# Side-chain replacements in a minibinder against a TIGR04076 family protein

The target was a TIGR04076 family protein from Bacillota.

Target sequence: MEQKIKLIVEASGCPSYNIGDEIIFDGPLLDKENSGNICMMALGAVFPFVYAARKGVVTEQPLQCPDCAEKVIFRIKTV

Starting binder sequence: NNLKRNARLLRSMVAFIAWQASQDLSKKDAKELLRLARQAIEAMGGNGGEVDEKRAEALFDKIAEYLDPSMKRVFLFIINGFVYN

None of these binders was made or assayed; all structures and binding outcomes are predictions.

## Trial 1: Q20Y

Next to the parent (the best design so far, here the starting one), the Q20Y variant was predicted to bind the target worse. Gln20, in binder helix 1, had hydrogen-bonded to the backbone of target Ala45 and Gln64 and rested against Phe49, Leu63 and Gln64. With tyrosine, the binder could not be placed reliably. A rigid ring probably could not reproduce the backbone bonds of a slender amide. Gln20 stayed.

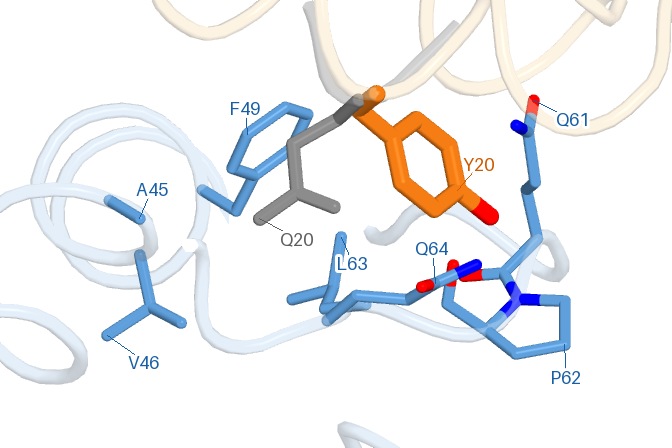
Q20Y laid onto the parent's pose near target Ala45, Phe49, Leu63 and Gln64, with the old side chain gray, the new one orange and target residues blue. Here and below, any dashes link polar atoms that lie close in one sampled model; only those that persist from model to model count as bonds in the text.

## Trial 2: V74M

V74M was evaluated for its effect on binding, and the prediction was unfavorable. Val74, in binder helix 4, had nestled among target Phe49, Ala52, Val57 and Thr59, whereas the variant gave no trustworthy complex. Methionine is also hydrophobic, so its extra length was the likelier problem in this small hollow. Valine was retained.

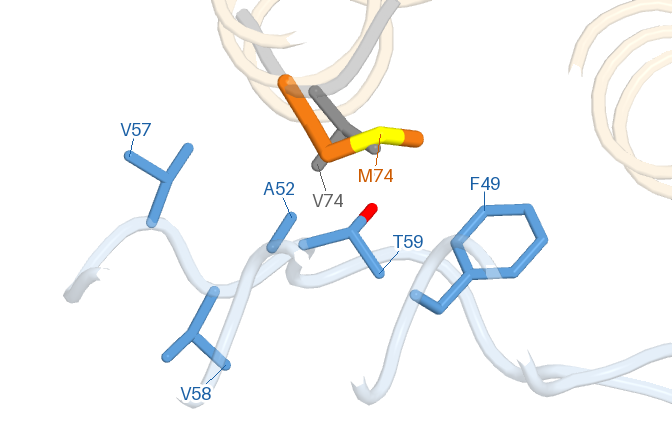
V74M among target Phe49, Ala52, Val57 and Thr59.

## Trial 3: D24Y

The model output for D24Y was greatly improved binding. Asp24, in binder helix 1, had touched and hydrogen-bonded to target Gln61. Tyrosine gave up that bond but lay against Gln61, Pro62 and Gln64, forming hydrogen bonds to Gln64 and the Pro62 backbone. The ring plausibly covered more of this target segment while carrying its hydroxyl to partners beyond aspartate's reach. The D24Y variant became the parent.

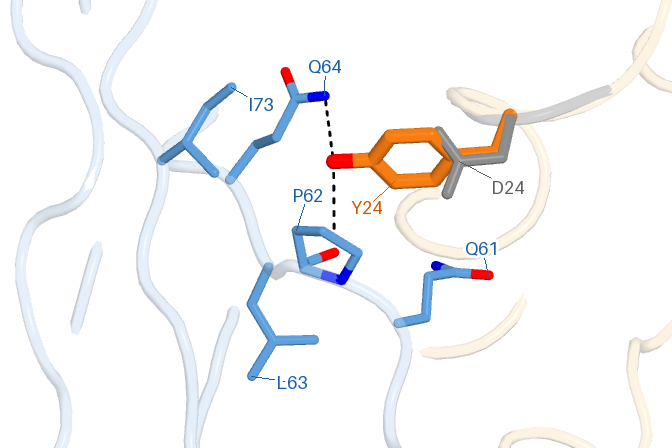
D24Y beside target Gln61, Pro62, Leu63 and Gln64.

## Trial 4: M13W

The thing to know about M13W is that it left the predicted strength of the interaction about the same. Met13, in binder helix 1, had contacted target Phe47, Pro48 and Tyr51, and tryptophan kept Pro48 and Tyr51. Binder Leu9 also lost target Phe47, and binder Phe16 lost Phe47 and Pro48. The broad indole may have compensated for these losses, but it was not carried forward.

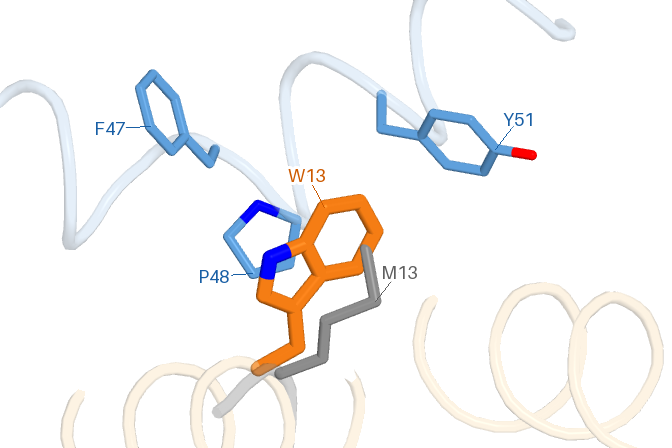
M13W with target Phe47, Pro48 and Tyr51.

## Trial 5: A21L

The A21L variant was predicted to bind the target far worse than the parent. Ala21, in binder helix 1, had only grazed target Gln61, yet leucine left the binding arrangement uncertain. A residue with little contact does not necessarily have room to grow, and the added bulk may have disturbed nearby packing. Alanine stayed.

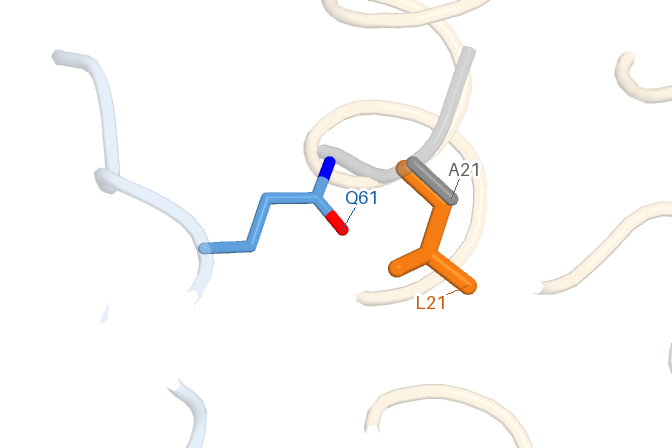
A21L near target Gln61.

## Trial 6: F82M

Next to the parent, the F82M variant was expected to bind about equally well. Both side chains at this site in binder helix 4 leaned on target Tyr51, and in the variant binder Ile78 reached Tyr51 too. A long, flexible hydrophobic chain could apparently stand in for the aromatic ring. The parent kept Phe82.

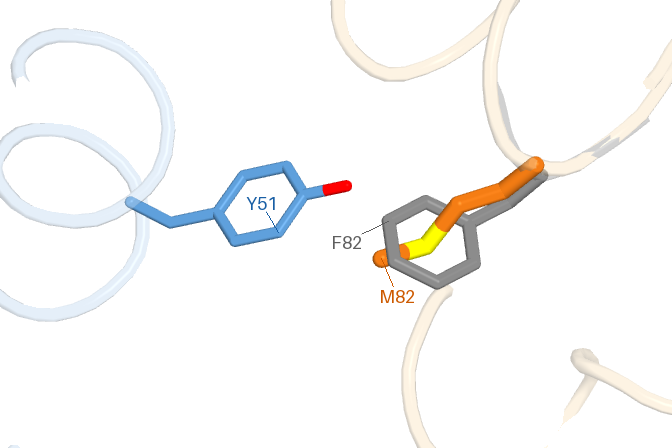
F82M beside target Tyr51.

## Trial 7: Y24F

When Y24F was evaluated against the parent, the computed verdict was unfavorable. This replacement removed only the hydroxyl of binder Tyr24. The ring still met target Gln61 and Pro62, but the hydrogen bond to the Pro62 backbone and all contact with Gln64 disappeared. Part of tyrosine's advantage therefore seemed to come from its polar tip, and Tyr24 was retained.

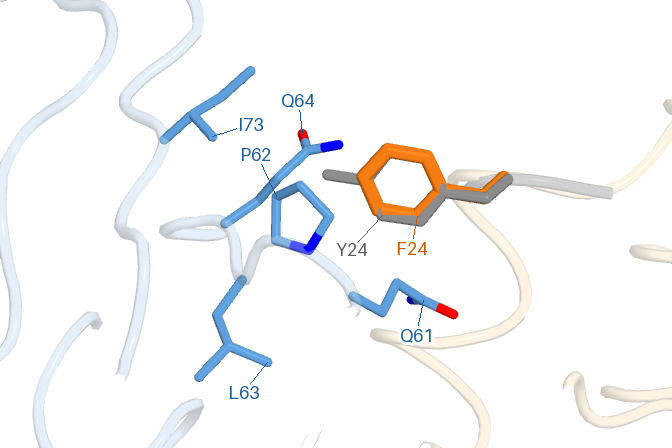
Y24F alongside target Gln61, Pro62 and Gln64.

## Trial 8: G81E

For G81E, the model indicated improved binding. Gly81, in binder helix 4, had made no consistent contact with the target. Glutamate lay against target Tyr51 and hydrogen-bonded to it, while binder Ile78 shifted its contact from target Pro48 to Tyr51. A carboxylate is a good acceptor for a tyrosine hydroxyl, and glutamate also favors a helix more than glycine does, so either effect could have helped. D24Y/G81E became the parent.

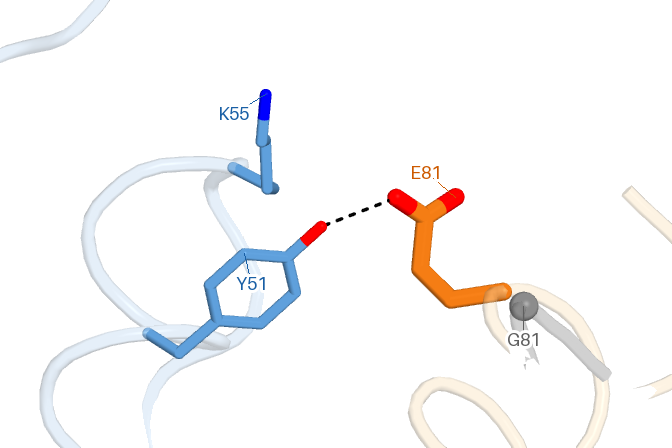
G81E with target Tyr51 and Lys55.

## Trial 9: A21F

The main point about A21F is that it weakened the predicted interaction. Like alanine, phenylalanine at binder position 21 merely brushed target Gln61, and binder Tyr24 no longer packed against target Gln64. The ring thus added no useful surface and may have nudged an important neighbor one helical turn away. It was set aside.

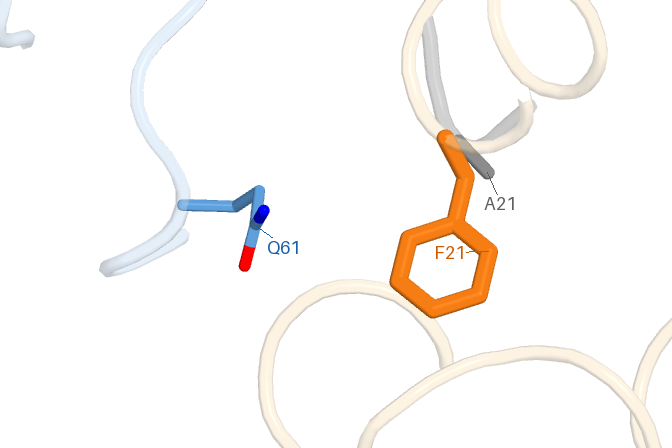
A21F near target Gln61.

## Trial 10: F82V

The F82V variant bound the target worse in the prediction. Binder Phe82 had rested on target Tyr51, but valine made no lasting contact. Binder Ile78 also left Tyr51 for target Pro48 and Ala52, and binder Gln20 gained packing against target Gln64. Since methionine had been tolerated, valine was probably too short to reach the tyrosine. Phe82 stayed.

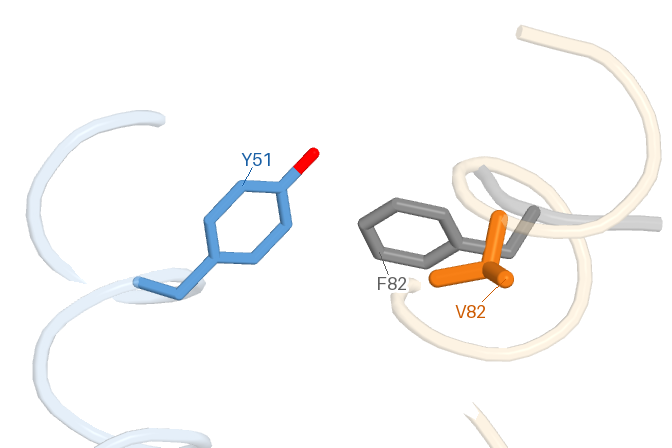
F82V beside target Tyr51.

## Trial 11: R73H

Compared with the parent, the R73H variant was predicted to bind about equally well. Arg73, in binder helix 4, had only skimmed target Val57, Val58 and Glu60. Histidine settled against Val57, but this apparently peripheral contact brought no clear benefit, and the parent was unchanged.

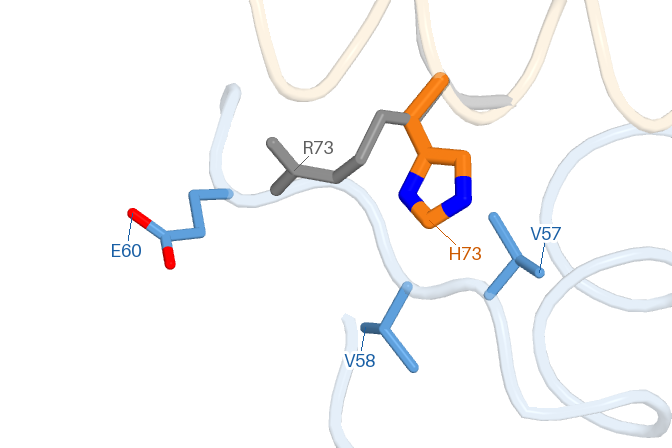
R73H near target Val57, Val58 and Glu60.

## Trial 12: Q20Y

Q20Y was evaluated again, now on the D24Y/G81E parent, and the prediction was strongly unfavorable. In that parent, binder Gln20 still bonded to the backbone of target Ala45 and Gln64 and touched Phe49 and Leu63. Tyrosine again yielded no dependable placement, suggesting that the gains elsewhere could not substitute for this glutamine, which was kept.

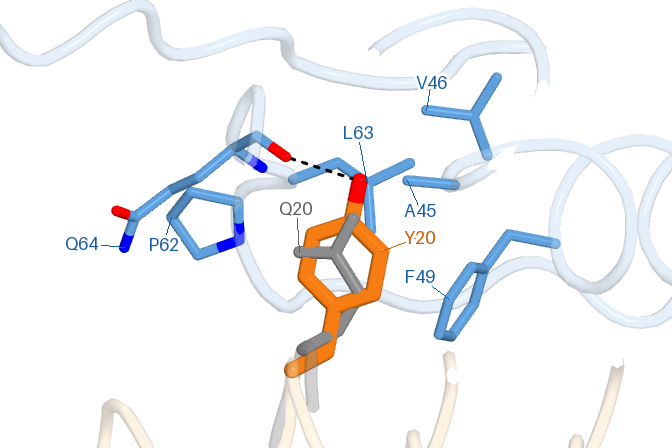
Q20Y among target Ala45, Phe49, Leu63 and Gln64.

## Trial 13: A21I

The model output for A21I was impaired binding. Isoleucine, like alanine, scarcely met target Gln61, and binder Ser12 lost a contact with target Phe47. Leucine, phenylalanine and isoleucine had all fared worse than alanine, which suggested limited room at binder position 21, although the contacts did not show why leucine cost the most. Ala21 remained.

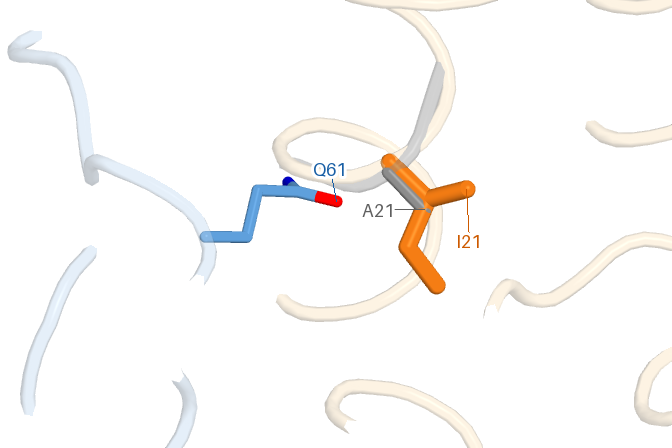
A21I near target Gln61.

## Trial 14: Q20F

The thing to note about Q20F is that it greatly weakened the modelled interaction. Phenylalanine has no polar group to replace the bonds from binder Gln20 to the backbone of target Ala45 and Gln64, and no convincing complex emerged. Rings with and without a hydroxyl had now lost here, pointing to a need for glutamine's shape and bonding geometry. Gln20 was retained.

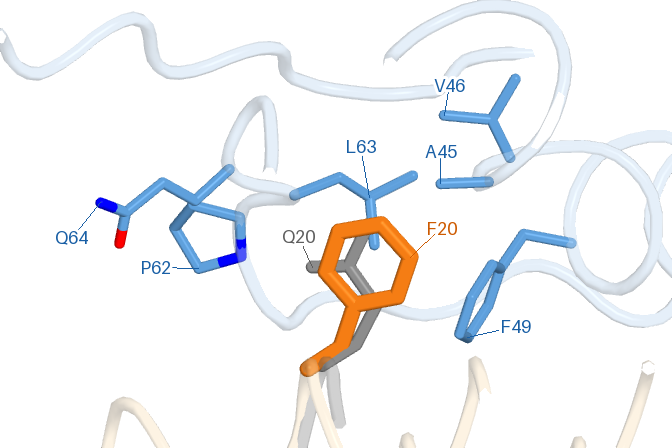
Q20F among target Ala45, Phe49, Leu63 and Gln64.

## Trial 15: S70D

The S70D variant was computed to bind about as well as the parent. Ser70, in binder helix 4, had sat against target Thr59 and Glu60, hydrogen-bonding to Thr59 and the Glu60 backbone. Aspartate preserved these contacts and added a bond to the target's Gln61 backbone. Binder Arg73 gained contact with target Val57 and a bond to the Val58 backbone, but binder Val74 lost target Ala52 and Val57. The polar gains and packing losses may have cancelled, and Ser70 stayed.

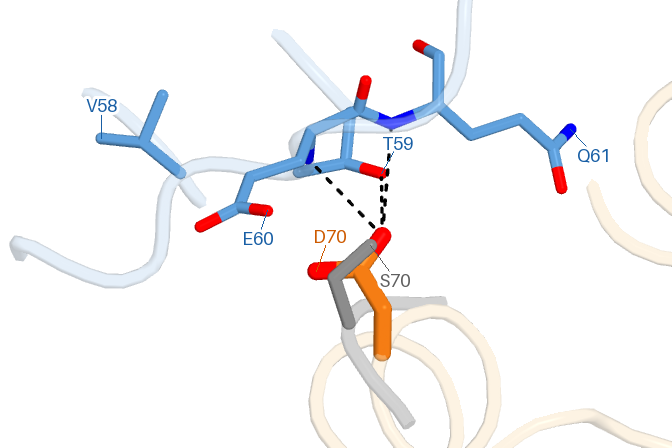
S70D beside target Val58, Thr59, Glu60 and Gln61.

## Trial 16: R73K

Next to the parent, the R73K variant had about the same predicted affinity. Lysine preserved the positive charge and the glancing approach to target Val57 and Val58, though not to Glu60. Together with the histidine result, this suggested that binder position 73 contributed little. Arginine was kept.

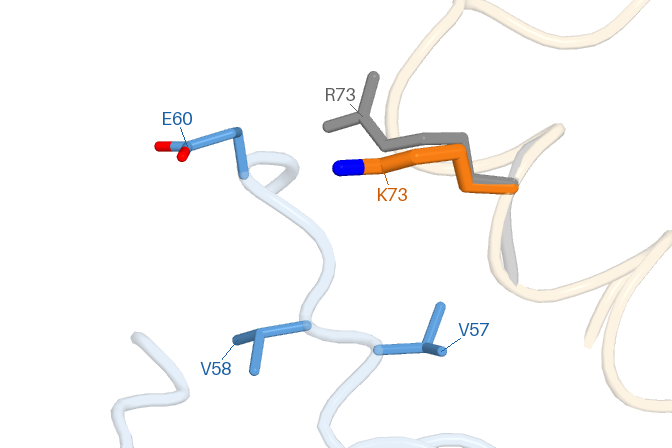
R73K near target Val57, Val58 and Glu60.

## Trial 17: V74W

V74W was assessed for its effect on binding, and the computed call was strongly unfavorable. Binder Val74 had fitted among target Phe49, Ala52, Val57 and Thr59, but with tryptophan the binder found no reliable position. As with methionine, the side chain was probably too large to let the surrounding surfaces meet. Val74 remained.

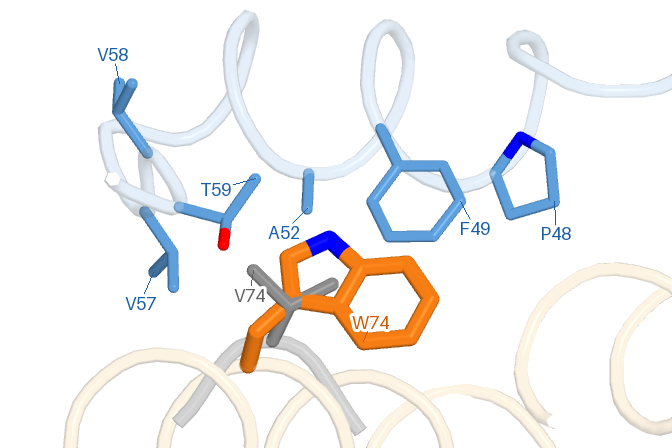
V74W among target Phe49, Ala52, Val57 and Thr59.

## Trial 18: F16T

For F16T, the model reported improved binding. Phe16, in binder helix 1, had spread over target Gly44, Ala45, Phe47 and Pro48, while threonine touched only Ala45 and Pro48. Binder Ser12 also lost target Phe47, and binder Met13 lost target Tyr51. These losses did not explain the gain, though a smaller side chain may have sat more comfortably against the target helix. F16T was carried into the parent.

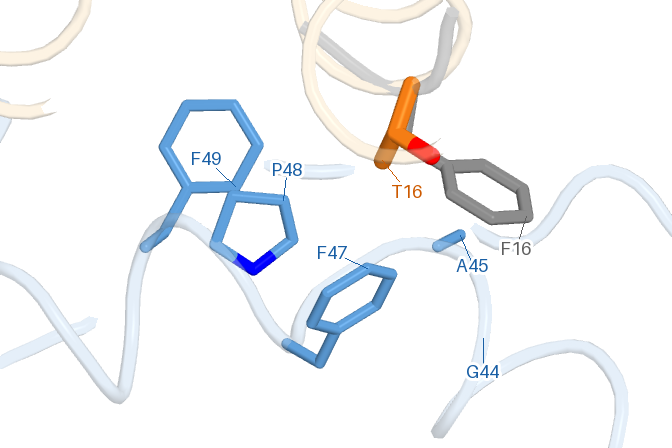
F16T with target Gly44, Ala45, Phe47 and Pro48.

## Trial 19: Y24H

The thing to know about Y24H is that it left predicted binding essentially unchanged. Histidine at binder position 24 lost tyrosine's contacts with target Gln64, but still lay on Gln61 and Pro62 and hydrogen-bonded to the Pro62 backbone. Phenylalanine had packed similarly without that bond and fared worse, so a donor for the Pro62 carbonyl seemed to matter more than reaching Gln64. Tyr24 stayed.

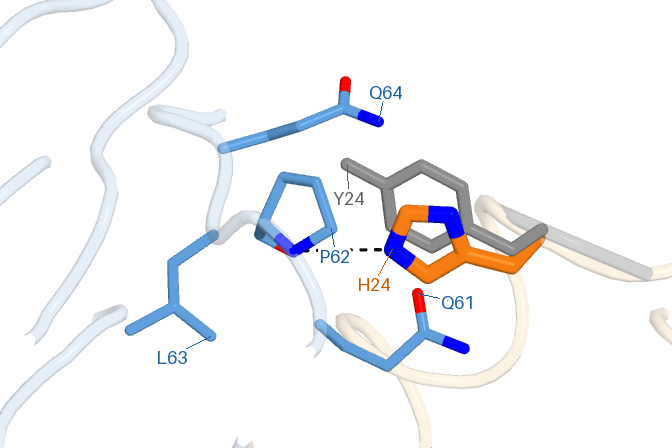
Y24H alongside target Gln61, Pro62 and Gln64.

## The resulting design

The best design overall was F16T/D24Y/G81E. It was predicted to bind far better than the starting design, and its interface was modelled with confidence.

Its sequence: NNLKRNARLLRSMVATIAWQASQYLSKKDAKELLRLARQAIEAMGGNGGEVDEKRAEALFDKIAEYLDPSMKRVFLFIINEFVYN

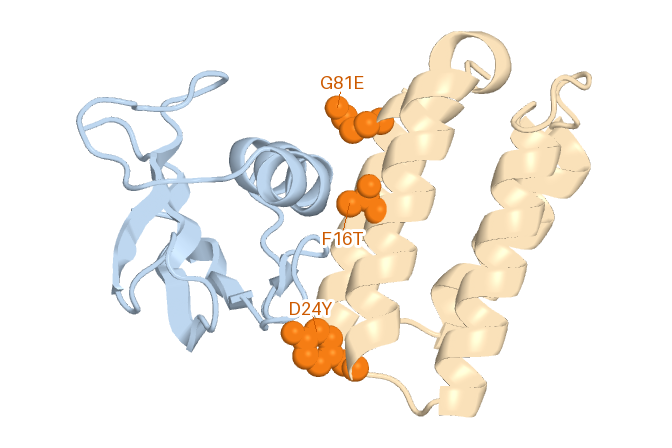
The whole F16T/D24Y/G81E complex, with the target pale blue, the binder pale orange and the side chains that differ from the start as orange spheres.

## What this target wants from a binder

In binder helix 1, the predictions favored side chains that hydrogen-bond to the target backbone: glutamine at position 20 for target Ala45 and Gln64, and a ring bearing a donor, tyrosine or histidine, at 24 for target Pro62. They also preferred alanine at 21, and threonine over phenylalanine at 16.

In binder helix 4, they favored compact valine at 74, in the hollow by target Phe49 and Ala52. Target Tyr51 was best served by glutamate at binder position 81 and a long hydrophobic side chain, phenylalanine or methionine, at 82. Binder positions 13, 70 and 73 tolerated the replacements tried. Binder Ile17, Trp19, Gln23, Met71, Phe77 and Ile78 also lined the interface but were never varied.

The predictions argued against aromatic rings at binder position 20, added bulk at 21 or 74, a ring without a donor at 24, and a short side chain at 82. Overall, they appeared to reward fit and well-placed hydrogen bonds more than sheer size.